A methionine on a loop of the target sits among side chains from a nanobody's framework and all three of its CDRs. The target is a DUF2945 domain-containing protein from an unclassified Pseudomonas, and the sequence here may be just one domain of it. All structures and binding effects below are computed, not measured.

Target: MAHAFKVGDHVRWNSDVGHVVGVVTKVHIKDTEFMGRHRPASKDAPQYEVKSDKTGHLALHKEEALEKVRA

Starting nanobody: QVQLQESGGGLVQAGDSLRLSCAASGRITSSWTMGWFRQAPGKEREFVAASDSSTRYADSVKGRFTISRNNAKNTVYLQMNSLKPEDTAVYYCVAAYIKTDDDGDDTVIETYWGQGTQVTVSS

Backbone model:
Amino acid sequence: MAHAFKVGDHVRWNSDVGHVVGVVTKVHIKDTEFMGRHRPASKDAPQYEVKSDKTGHLALHKEEALEKVRA
Amino acid sequence: QVQLQESGGGLVQAGDSLRLSCAASGRITSSWTMGWFRQAPGKEREFVAASDSSTRYADSVKGRFTISRNNAKNTVYLQMNSLKPEDTAVYYCVAAYIKTDDDGDDTVIETYWGQGTQVTVSS
């Protein structure tokens, strides 16, 4: 299965303070870790690394947490 | 709004100890994961230690480094013992809001990073 987003896509997601807009910087299709915590990932259920447009800081989300934003 | 203020870096000799501190402000609470990454020149940033409901360490620092946290001060510490030249790096404080979703998987909702503090260990 092809994953829904690719590196460079503009996306929106919800944070603790509302929605955030940014860009996909990496697509994990194999298990990964962040701060010593395991993150399962596969081609059918990838983990997306995204970078906030405002802060430049990363977040990690599943596909269903992201919404593509029109360019 | 959210700020991470690192301190405690410096130049030491192999075998010495240092203690790094990171004070968090804004909406970072005791439920957030706090921790440390480091980056040596020409290398990728690597995980060092993290604290939330548990503590976790990179294999390269286990037994030498200890992470601890003072929730009343919203501050995380990294006690670095038996320092080696290989520990030379810029050390970054990180705060992460991590939630467990309905499937039991962690989601990293957002992160904040400090500006870094230099630790140099001479032989």

Numbering runs sequentially along each chain, without an antibody scheme. That methionine is the target's M35. Nearby, the binder's CDR3 runs along the target strand carrying L58 and L60. Each round changes the best design so far, called the reference.

Problem: The first substitution is T to E at position 111. This CDR3 threonine rests against target F34 and hydrogen-bonds with H57 and the L58 backbone. Does predicted binding go down?

Solution: Yes, it goes down. No reliable pose emerges, but a long, charged side chain probably fits poorly beside target F34 and L58.

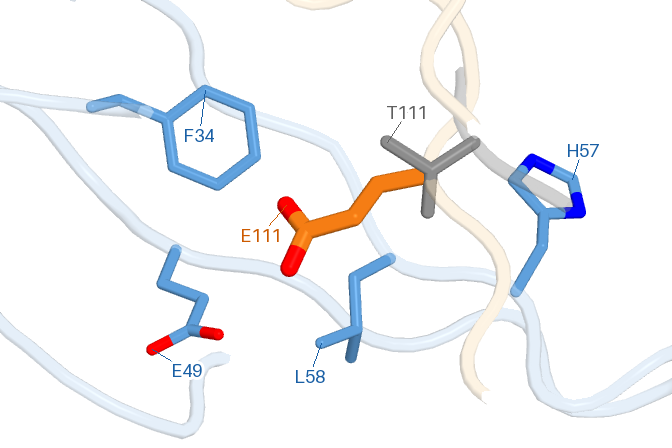
T to E at position 111, with the old side chain gray, the new one orange, and target F34, E49, H57 and L58 blue. Throughout, dashed lines are the polar contacts of just the one model drawn; the text goes by what most predictions agree on, which may be fewer bonds.

Problem: Next is G to Y at position 35, where the CDR1 glycine only grazes target M35. Does the variant outperform the reference?

Solution: No, it is predicted to underperform by far, and it cannot be placed with confidence. Tyrosine may fill the space that target M35 needs.

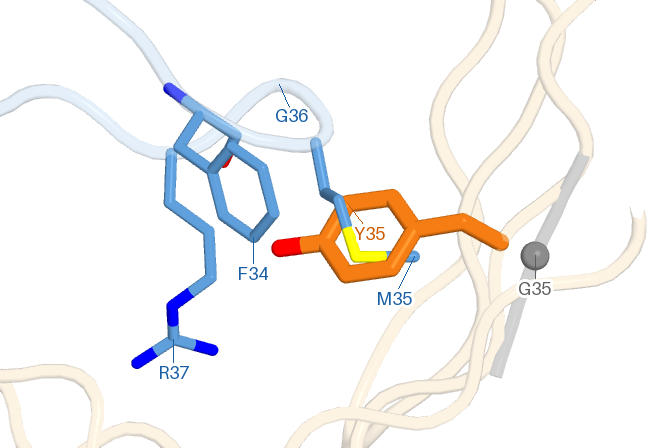
G to Y at position 35, overlaid on the earlier pose, with target F34, M35, G36 and R37.

Problem: Binder D103 forms a salt bridge with target K62 and lies near the like-charged E64. How does D to N at position 103 rate?

Solution: Most likely neutral for predicted binding, so D103 stays. Asparagine hardly reaches target K62. Lost attraction and relieved repulsion may cancel.

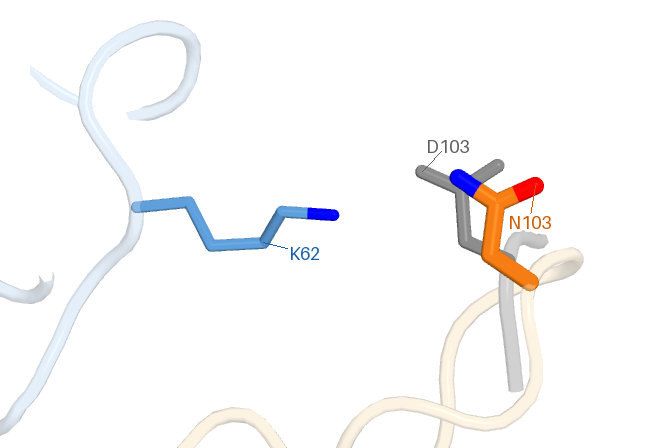
D to N at position 103, with target K62.

Problem: Binder T107 leans on target H61. After T to D at position 107, does modelled binding fall?

Solution: No, it rises, and this becomes the reference. Aspartate keeps that contact and hydrogen-bonds to the target's K62 backbone. Elsewhere, hydrogen bonds to target D16 and W13 appear, while binder R27 loses its salt bridge to D16. An acid plausibly suits the neighbourhood of target R39 and K62.

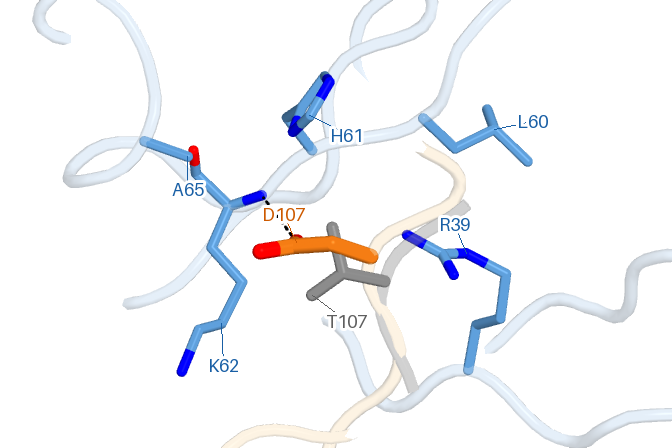
T to D at position 107, with target R39, L60, H61 and K62.

Problem: This round pairs Y to T at position 97 with Y to Q at position 112. The first tyrosine touches and hydrogen-bonds to target D16, and the second meets target T55. Does the pair beat the reference?

Solution: No, its predicted binding is weaker. T97 only brushes target D16, and Q112 skims target H57. Binder R27 and I109 lose contacts too. Lost aromatic surface is a likely cause, though the two effects cannot be separated here.

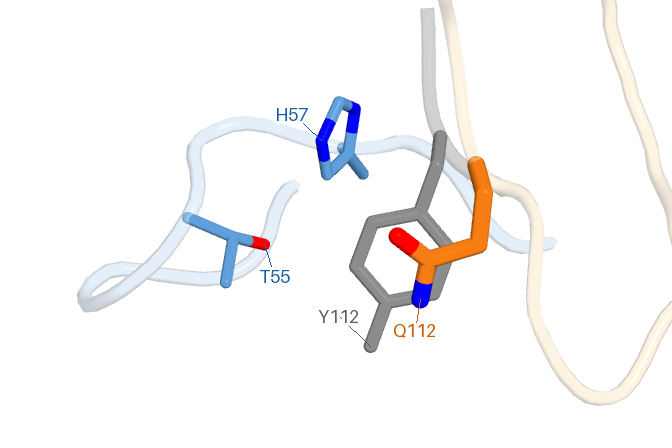
Y to Q at position 112, with target T55 and H57.

Problem: Binder V108 sits against target F34 and L60, pairing backbones with the latter. What is the verdict on V to D at position 108?

Solution: Most likely beneficial, by the prediction, and it is carried forward. D108 hydrogen-bonds to target H61, binder D107 replaces D105 as the salt-bridge partner of target K62, and binder R27 regains its bridge. Binder I109 now holds the backbone pairing, which suggests that the loop slides by one residue, letting the acid avoid the hydrophobic patch.

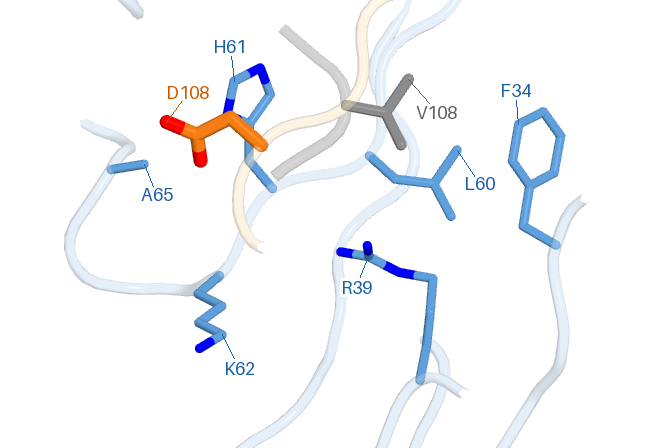
V to D at position 108, with target F34, R39, L60, H61 and K62.

Problem: In CDR1, R27 forms a salt bridge with target D16 and touches V17. Does R to E at position 27 lower predicted binding?

Solution: Yes, it does. Glutamate finds no lasting partner, and binder E110 loses contact with target D16 and H57. Giving up the positive charge opposite D16 probably explains the drop.

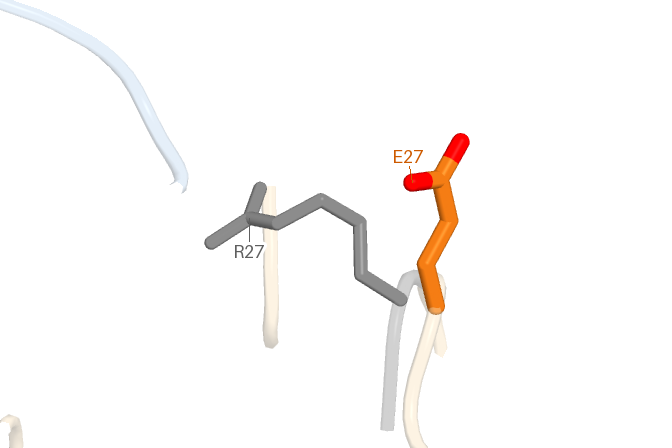
R to E at position 27, with the old binder overlaid on the new pose.

Problem: Binder I109 lies against target F34 and R39 and pairs backbones with L60. Does I to Y at position 109 outperform the reference?

Solution: No, computed performance is on par, and the reference stands. Tyrosine keeps those contacts and adds packing against target L60. The site seems to have room for a ring, with no clear gain from it.

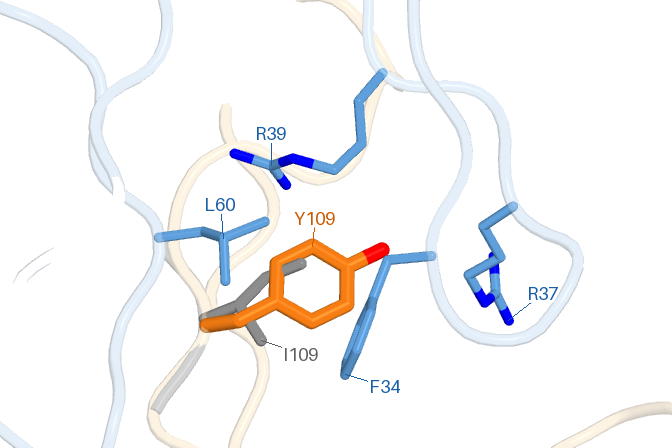
I to Y at position 109, with target F34, R37, R39 and L60.

Problem: Binder T111 touches target F34 and bonds to the L58 backbone through both its own backbone and its hydroxyl. How should we rate T to V at position 111?

Solution: Probably neutral in the model, so threonine remains. The similarly shaped valine keeps the backbone bond and contacts target F34 and L58. Given the earlier glutamate result, being compact and uncharged appears to matter more than the hydroxyl.

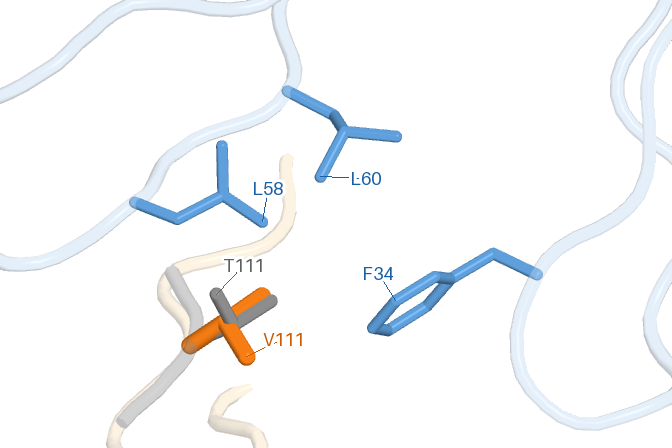
T to V at position 111, with target F34, L58 and L60.

Problem: Binder Y97 now simply rests on target D16. With Y to Q at position 97, does expected binding decline?

Solution: Yes, it declines. Glutamine still reaches D16, but binder E110 loses its hold on target D16 and H57. The ring may help position CDR3, which would also fit the round that put threonine here.

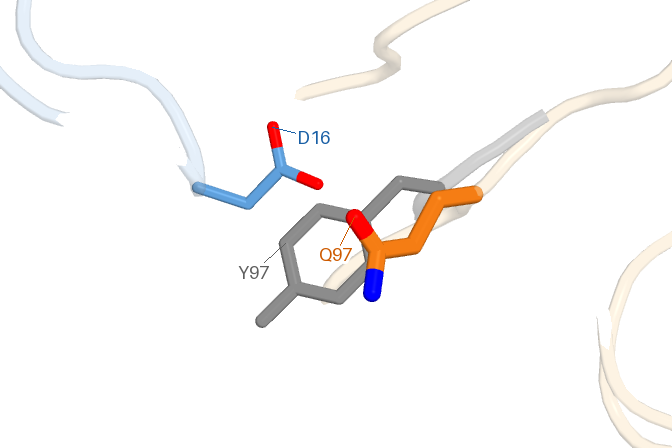
Y to Q at position 97, with target D16.

Problem: Now I to F at position 109 comes with E to S at position 110. I109 contacts target F34, R39 and L60, while E110 hydrogen-bonds to target W13, H57 and H61. Does this variant surpass the reference?

Solution: No, it is predicted to fall far behind, with no trustworthy pose. Since tyrosine is tolerated at 109, suspicion falls on the lost glutamate, but the pair cannot prove it.

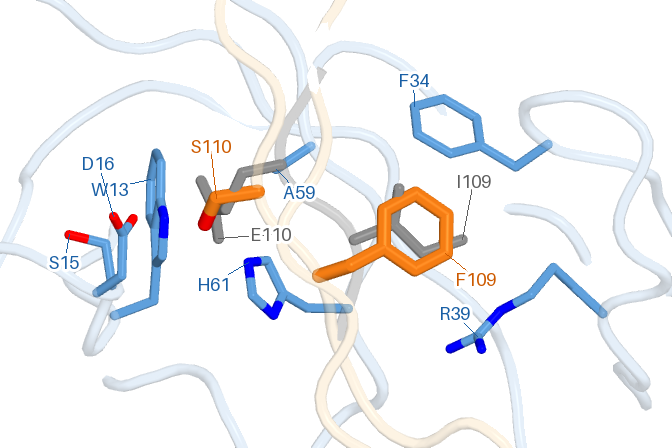
I to F at position 109 and E to S at position 110, with target W13, D16, F34, R39 and H61.

Problem: Besides making those hydrogen bonds, binder E110 touches target S15 and the like-charged D16. How does E to H at position 110 rate?

Solution: Very harmful, the prediction says. Histidine retains only a faint contact with target S15, and binder R27 and F37 lose contacts as well. The carboxylate's hydrogen bonds apparently outweigh any repulsion from target D16.

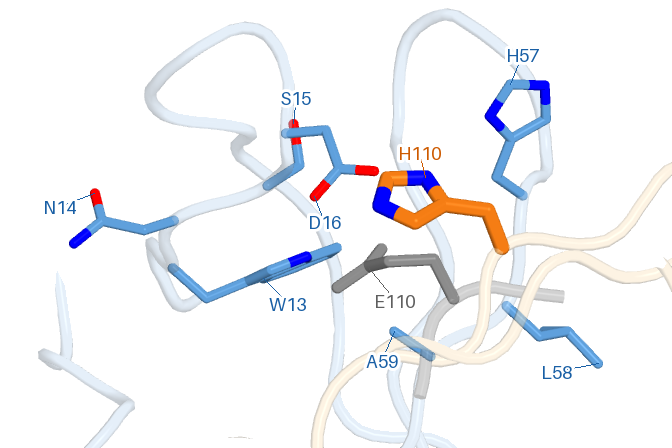
E to H at position 110, with target W13, S15, D16 and H57.

Problem: With I to G at position 109, the change falls on the residue lying against target F34 and R39. Does computed binding drop?

Solution: Yes, steeply, and the variant has no dependable pose. Glycine offers no side chain for packing, and its flexibility may loosen the backbone pairing with target L60.

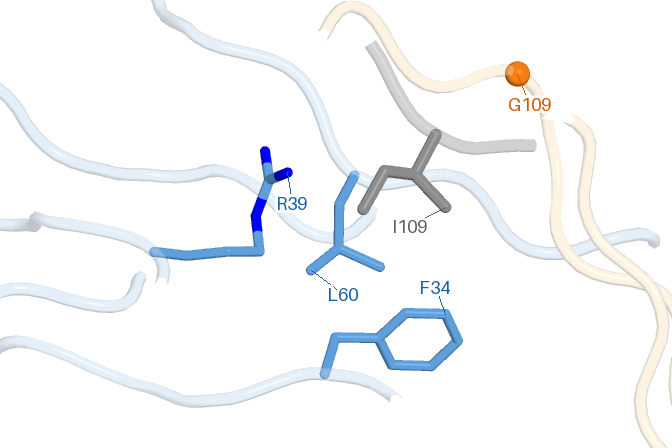
I to G at position 109, overlaid on the earlier pose, with target F34, R39 and L60.

Problem: Binder T100, in CDR3, has no consistent contact with the target. Does T to N at position 100 improve on the reference?

Solution: No, predicted binding is about level, and T100 stays. Asparagine finds no regular partner either, so this position probably contributes little directly.

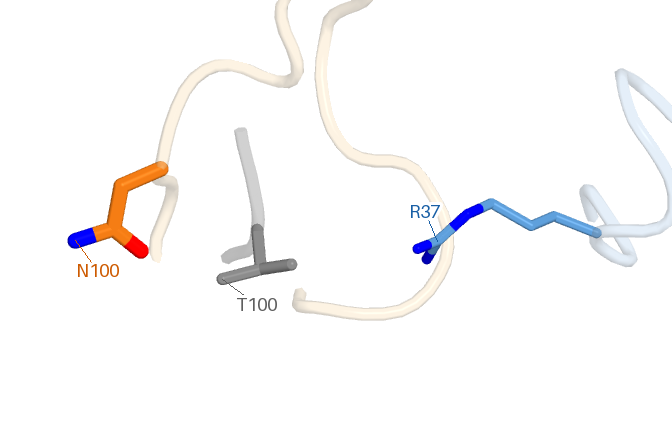
T to N at position 100, with target R37.

Problem: Binder R27 still meets target D16 and V17. What should we make of R to N at position 27?

Solution: It is most likely harmful to modelled binding. Asparagine holds neither contact. Because a neutral residue loses ground just as glutamate does, the missing arginine is a better explanation than repulsion alone.

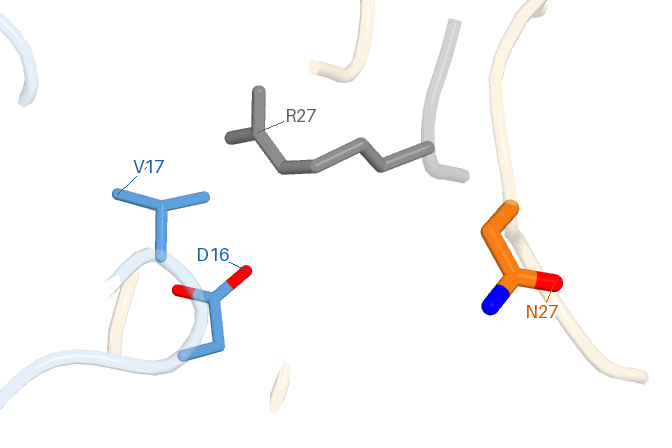
R to N at position 27, with target D16 and V17.

Problem: This round combines I to F at position 98 and I to Y at position 109. I98 touches target R37, and I109 meets target F34, R39 and L60. Does predicted binding go down?

Solution: No, it goes up, and both substitutions are kept. F98 reaches target F34 as well as R37, while Y109 adds packing on target L60. The binder's nearby aspartates rearrange, trading salt bridges for hydrogen bonds. Y109 alone is neutral, so the gain presumably comes from F98 or from the two rings together around target F34.

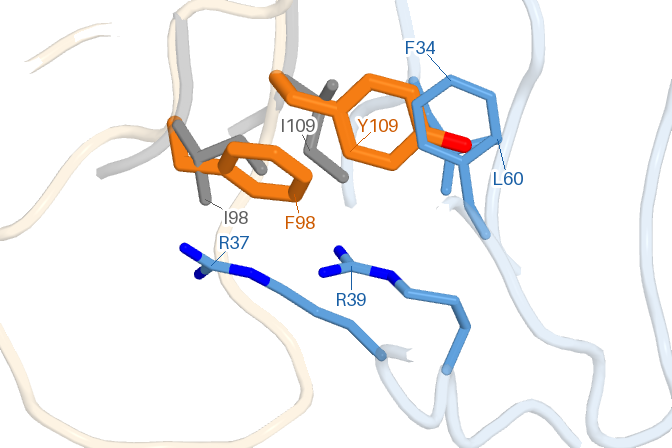
I to F at position 98 and I to Y at position 109, with target F34, R37, R39 and L60.

That variant is the best overall, carrying F98, D107, D108 and Y109. It is predicted to bind far better than the starting nanobody, with moderate confidence in the modelled interface.

Final nanobody: QVQLQESGGGLVQAGDSLRLSCAASGRITSSWTMGWFRQAPGKEREFVAASDSSTRYADSVKGRFTISRNNAKNTVYLQMNSLKPEDTAVYYCVAAYFKTDDDGDDDDYETYWGQGTQVTVSS

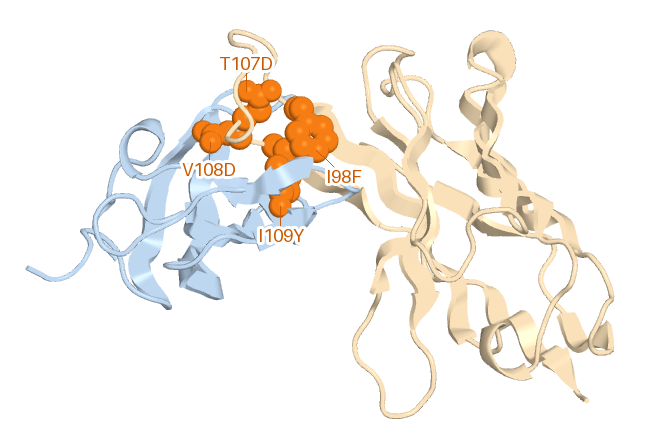
The final complex, with the target pale blue, the binder pale orange, and side chains that differ from the start as orange spheres.

For this target, the predictions favor a CDR3 that pairs backbones with target L58 and L60. Along it, the binder does best with a substantial hydrophobic or aromatic side chain at 109, a compact, uncharged one at 111, and glutamate at 110 to reach target W13, H57 and H61. Aspartates at 107 and 108 suit the target's R37, R39, H61 and K62, and rings at 98 and 109 together cover target F34. Arginine at 27 and tyrosine at 97 are favored opposite target D16.

The predictions argue against putting bulk at binder position 35, where glycine appears to leave room for the target's methionine. They also disfavor glycine at 109, glutamate at 111, and giving up the binder's R27, Y97 or E110.